Minibinder mutations against an Araneoidea RNase H-like domain

The binder covered a mostly helical face of a reverse transcriptase RNase H-like domain-containing protein from Araneoidea, where hydrophobic side chains lay between charged ones, next to an exposed tryptophan on a strand. The 91-residue minibinder met this surface with its first and third helices. Nothing was assayed: all structures and effects on binding were model predictions.

Target sequence: MKQCDPAKPYIIRTDASNFALRAVLAQGEIPDEYPLEYASRLLTSAEKNYSTTEREALAVVWALQKFRGYIEGSEIIVASDRQPQKWLMS

Starting binder: MSSKKKKKLSKKISKLVDTFELVDEYMDNGDDNLLEEIIENVLELLDEDDDEDDDDGDDDDEDIVAKLDKIKRNLIRQFLKDMQELSEEDQ

Backbone model:
């Protein structure tokens, strides 16, 4: 089990498909970051009606929710298919 | 763009995540107190673009699941709008 370092930024990578959301919580230096936790879930019927862009945003919000216990109070880098974003959660 | 604007955005994202957790919890247990908190958060998150404070929330709540699904989608759309605005200002 890898030890997390709360003084370093967390990296969250997300992915959304037509049927599922996936996320990886990681730390380290991109592209050599190491995974800490994985998560996935299926889309609901309502969520399957979302656009591709809406589903990617949903994946980000869901990943923040899922990994909240790790990331609260830390710097976060979110990397989706389109553009990585650096965010702070406090 | 200053740390003040990033801090405001971080608080909006945290409230958004809180609201999604509240919706999930409401779906699990049906606690109407959670519903009131969800609505308060939604009004704060959505009303910055809409100055009209049109409170008629008791008129049609027969299909609460469908209403909550619509609310979640609208919150996602607002999140996308906020992210697009931030990206434009960075460039």
């Amino acid at each position: 089990m890898k030890q997390c370092d709360p003084a370093k930024p967390y990296i969250i990578r997300t992915d959304a498909s037509n049927f599922a959301l996936r996320a990886v919580l990681a730390q380290g230096e991109i592209p050599d970051e190491y995974p800490l936790e994985y998560a996935s879930r299926l889309l609901t019927s309502a969520e399957k009606n979302y656009s591709t862009t809406e589903r990617e945003a949903l994946a980000v919000v869901w990943a923040l929710q899922k990994f909240r216990g790790y990331i609260e109070g830390s710097e976060i880098i979110v990397a989706s298919d389109r553009q990585p974003q650096k965010w702070l959660m406090s | 763009m200053s740390s003040k604007k990033k801090k405001k955005l971080s608080k909006k994202i945290s409230k958004l995540v809180d609201t999604f957790e509240l919706v999930d919890e409401y779906m699990d247990n049906g606690d109407d107190n959670l519903l009131e908190e969800i609505i308060e958060n939604v009004l704060e998150l959505l009303d910055e673009d809409d100055d009209e404070d049109d409170d008629d929330g008791d008129d049609d709540d027969e299909d609460i699941v469908a209403k909550l699904d619509k609310i979640k989608r609208n919150l996602i759309r607002q999140f996308l709008k906020d992210m697009q605005e931030l990206s434009e200002e960075d460039q």

Each trial mutated the parent, meaning the best binder so far.

Trial 1. Glu21→Ser with Ile76→Phe ranked far worse than the parent. Ser21, in the first helix, lost the salt bridge to target Arg68. Phe76, in the third, kept target Ala57, Leu58 and Val61 and traded Glu54 for Tyr50. The ring may have been too bulky, but neither mutation was tested alone.

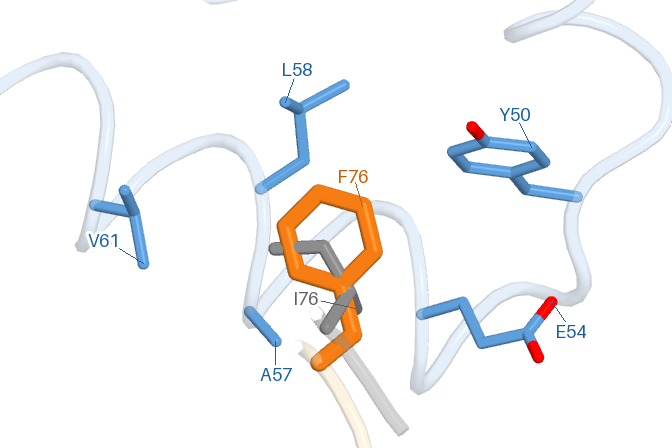
Ile76→Phe beside target Tyr50, Glu54, Ala57, Leu58 and Val61, with the old side chain gray, the new one orange and target residues blue. These views use one predicted model apiece and draw its polar contacts as dashes; the text counts only contacts that most of the models share.

Trial 2. Arg73→Ile, Ile76→Arg and Met83→Leu gave a much poorer predicted binder, with no reliable pose. In the parent, Arg73 had engaged target Asn49, Tyr50 and Glu54, and Met83 had rested on target Trp87. Removing a salt bridge while putting a charge into the hydrophobic site at 76 plausibly disrupted docking.

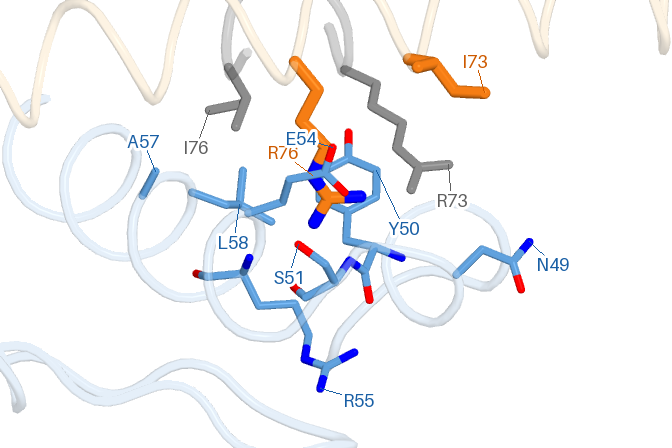
Ile76→Arg and Arg73→Ile laid onto the parent's pose, near target Tyr50, Glu54, Ala57 and Leu58.

Trial 3. Ser10→Ala, Lys72→Glu and Arg73→Lys came out far behind in the prediction. The binder could not be placed confidently. Alanine lacked the hydroxyl that had bonded to target Leu88's backbone, Glu72 would have faced the like-charged target Glu47, and lysine offered fewer hydrogen-bond donors than Arg73.

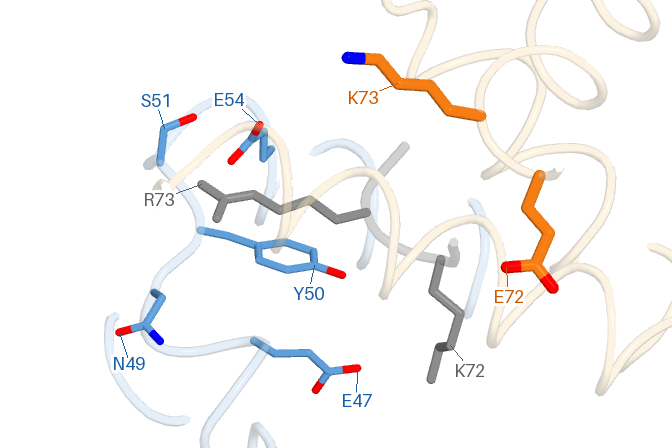
Arg73→Lys and Lys72→Glu laid onto the parent's pose, near target Glu47, Asn49, Tyr50 and Glu54.

Trial 4. Ile13→Val with Arg73→Asn was computed to be strongly unfavorable, leaving the pose uncertain. Valine shortened a side chain that had touched target Trp87. Asparagine, short and neutral, could not replace the salt bridge to target Glu54, probably the larger loss.

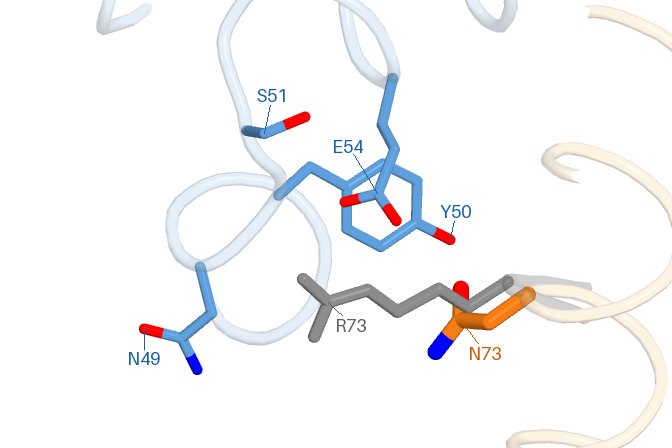
Arg73→Asn laid onto the parent's pose, near target Asn49, Tyr50, Ser51 and Glu54.

Trial 5. Leu16→Val, Glu21→Val and Leu80→Phe ranked about level with the parent, which was retained. Val16 lost target Val61, Val21 kept Gln65 without bridging to Arg68, and Phe80 kept Thr53 and Ala57 but not Glu54. New hydrophobic contacts from binder Phe20, Phe79 and Leu86 may have compensated.

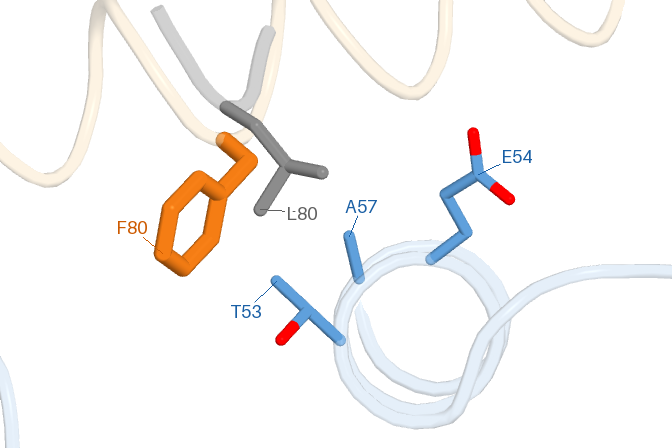
Leu80→Phe beside target Thr53, Glu54 and Ala57.

Trial 6. With Ile13→Ala and Phe20→Ser, the design ranked worse. Ala13 no longer reached target Trp87, and Ser20 only grazed Val61. The pose shifted, bringing binder Asp24 near target Glu47 and binder Lys72 near target Arg41, both like-charge pairs. The first helix had probably lost too much hydrophobic surface.

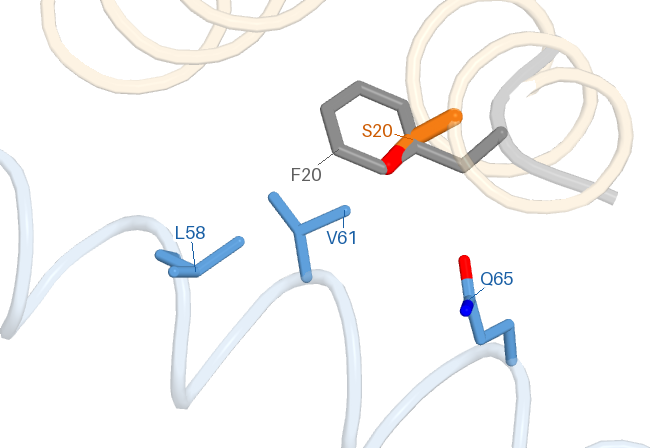
Phe20→Ser beside target Leu58, Val61 and Gln65.

Trial 7. Val17→His with Arg77→Lys was a poorer predicted binder. Val17 had nestled among target Leu64, Gln65 and Arg68; the larger, more polar histidine met Trp62 and Gln65 instead. The binder moved, and its Asp18 and Glu21 both lost target Arg68. Lys77 still paired with target Glu54, making histidine the likelier cause.

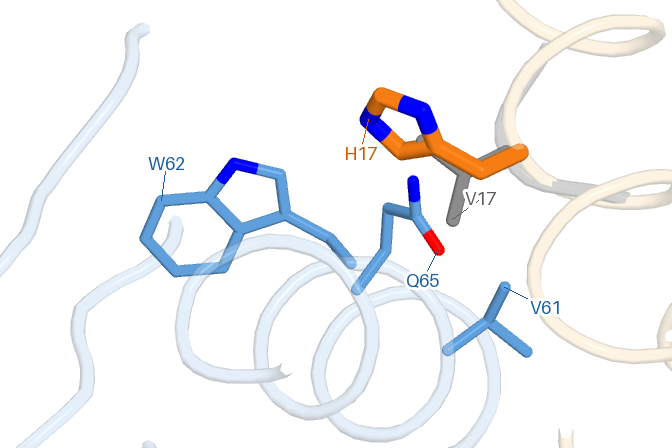
Val17→His near target Val61, Trp62 and Gln65, with the old binder laid onto the new pose.

Trial 8. Leu16→Met, Asp18→Glu and Phe20→Trp fell far behind in the prediction. Met16 lost target Val61 and Glu18 lost Arg68, while Trp20 spread from Val61 onto Leu58. The extra contact did not rescue the design, and the large indole may have fitted poorly.

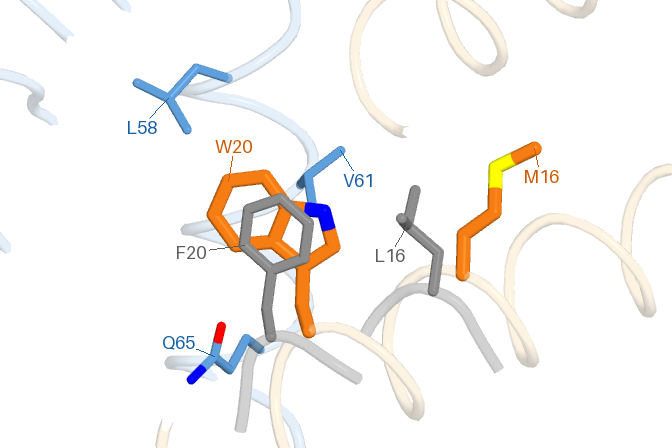
Phe20→Trp and Leu16→Met beside target Leu58, Val61 and Gln65.

Trial 9. Asp18→Tyr, Glu21→Asp and Asp69→Leu left the ranking essentially unchanged and were not kept. Tyr18 gave up target Arg68, but Asp21 held its own salt bridge there and hydrogen-bonded to Gln65. Leu69 still touched target Ala46, while binder Lys72 lost target Glu47. One acid facing Arg68 apparently sufficed here.

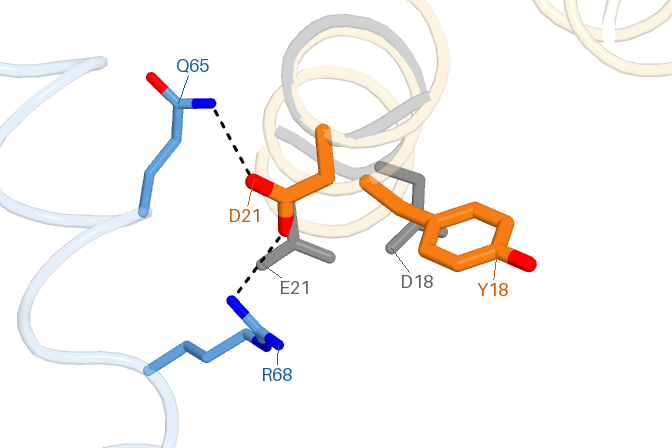
Glu21→Asp and Asp18→Tyr beside target Gln65 and Arg68.

Trial 10. Ser14→Met with Phe20→Val gave a better predicted binder, which became the parent. Position 14 exchanged a hydrogen bond to target Arg68 for packing against Trp87 and Met89, partners well suited to a flexible, nonpolar methionine. Val20 kept target Val61 with less bulk, and binder Val17 now reached it too. Either mutation could have driven the gain, which came despite binder Asp24 approaching target Glu47.

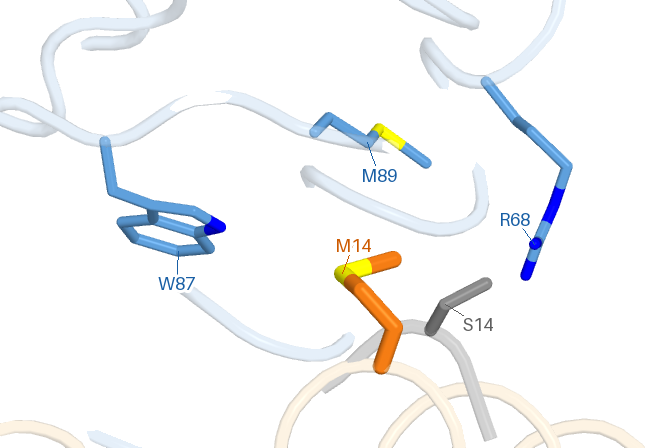
Ser14→Met beside target Arg68, Trp87 and Met89.

Trial 11. Asp24→Ile with Lys72→Glu ranked far below the new parent, and no dependable pose emerged. Isoleucine removed one acid near target Glu47, but Glu72 put another where lysine had formed a salt bridge. Repulsion there may have outweighed any attraction to nearby target Arg41.

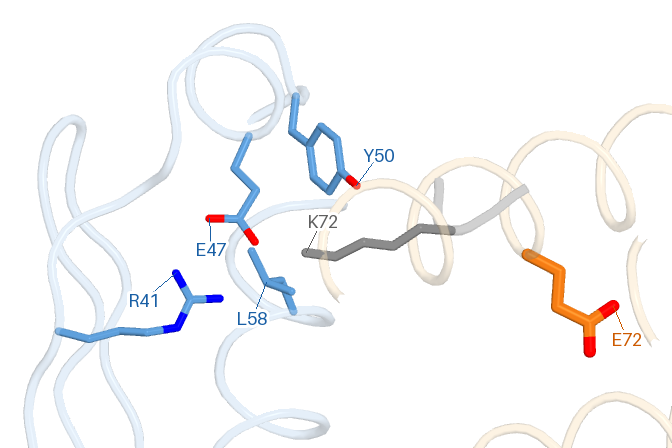
Lys72→Glu laid onto the parent's pose, near target Arg41, Glu47, Tyr50 and Leu58.

Trial 12. Phe79→Gln and Leu80→His were computed to be highly unfavorable together, with docking unresolved. Phe79 had covered target Val60, Val61 and Leu64, and Leu80 had lain against Thr53 and Ala57. Polar replacements were probably poor partners for this largely nonpolar patch.

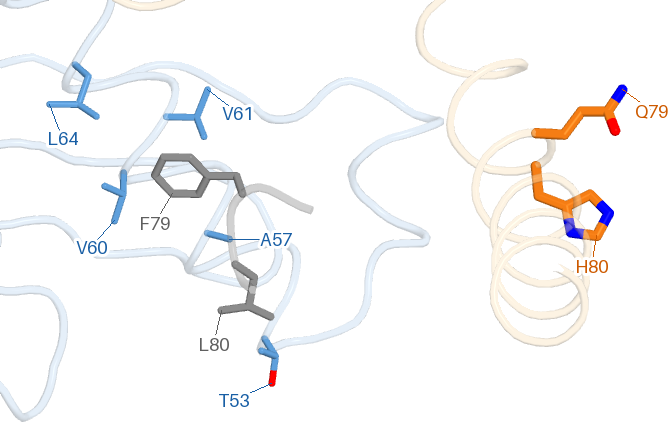
Phe79→Gln and Leu80→His laid onto the parent's pose, near target Thr53, Ala57, Val60, Val61 and Leu64.

Trial 13. Ile76→Ser with Arg77→His produced a far poorer predicted binder that had no trustworthy placement. Serine was presumably too small and polar to cover target Ala57, Leu58 and Val61. Histidine, usually neutral, was unlikely to preserve Arg77's salt bridge to target Glu54.

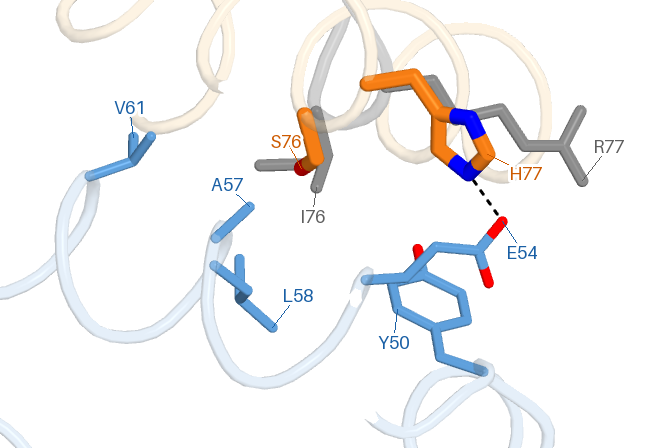
Ile76→Ser and Arg77→His beside target Tyr50, Glu54, Ala57, Leu58 and Val61.

Trial 14. Val20→Gln with Asp90→Lys ranked much worse. Gln20 still touched target Val61, but brought a polar amide to a hydrophobic partner, and binder Val17 lost its backbone hydrogen bond to target Gln65. Position 90, previously just brushing target Lys86, made no stable contact. These modest changes did not fully explain the drop.

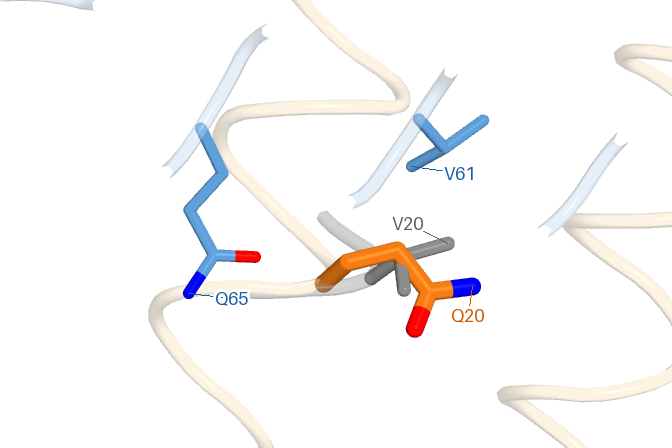
Val20→Gln beside target Val61 and Gln65.

Trial 15. The binder mutations Asp54→Glu, Asp63→Thr and Ile76→Leu came out ahead in the prediction and were carried forward. Both loop positions, 54 and 63, lacked steady target contacts before and after. Leu76 kept target Ala57, Leu58 and Val61 and swapped Glu54 for Tyr50, to which binder Asp69 now hydrogen-bonded. Leucine was the likeliest contributor, though it was not isolated. Phe76 had reached the same partners in trial 1, so shape may have mattered more than reach.

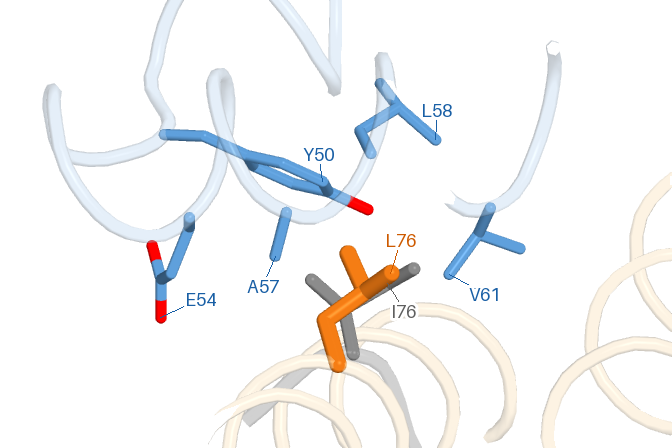
Ile76→Leu beside target Tyr50, Glu54, Ala57, Leu58 and Val61.

Trial 16. Lys72→Met with Leu86→Tyr was computed to be very unfavorable. Met72 leaned on target Tyr50 but could not pair with Glu47. Tyr86 kept target Trp87 and added a hydrogen bond to Leu88's backbone. The lost charge may have mattered, although that salt bridge had disappeared in trial 9 without a net penalty.

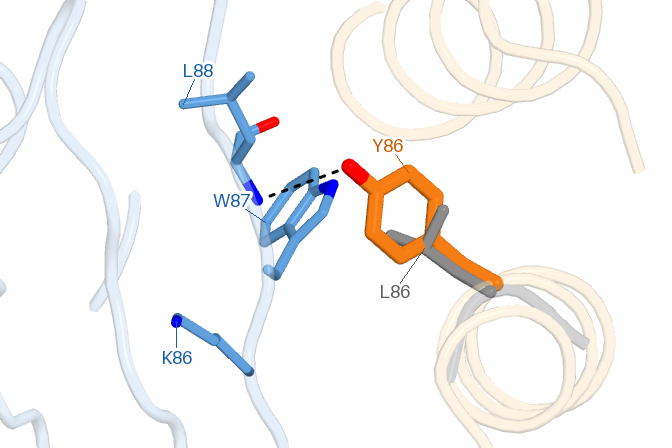
Leu86→Tyr beside target Lys86, Trp87 and Leu88.

The best design overall came from trial 15 and carried Ser14→Met, Phe20→Val, Asp54→Glu, Asp63→Thr and Ile76→Leu. It ranked far better than the start, and its interface was predicted with confidence.

Final binder: MSSKKKKKLSKKIMKLVDTVELVDEYMDNGDDNLLEEIIENVLELLDEDDDEDEDDGDDDDETIVAKLDKIKRNLLRQFLKDMQELSEEDQ

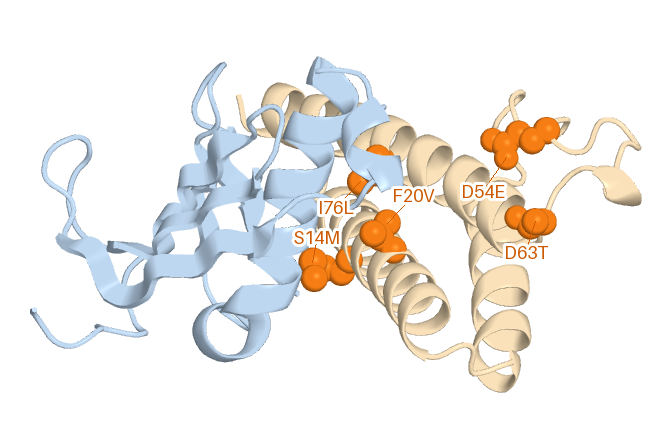
The final complex, with the target pale blue, the binder pale orange and side chains that differ from the start as orange spheres.

The predictions favored a hydrophobic center with complementary charges around it, though every trial combined mutations, so single-position preferences remained inferences. The target patch from Ala57 to Leu64 suited compact nonpolar residues at binder positions 17 and 20, leucine at 76 and phenylalanine at 79. Target Trp87 was covered by binder Ile13, Met14, Met83 and Leu86, with Met14 also reaching target Met89.

At the edges, the predictions favored binder Arg73 and Arg77 facing target Glu54, Lys72 facing target Glu47, and an acid at 18 or 21 facing target Arg68, although individual salt bridges were sometimes dispensable. They argued against replacing Arg73 or Lys72, against polar residues at 17, 20, 76, 79 or 80, and against tryptophan at 20 or phenylalanine at 76.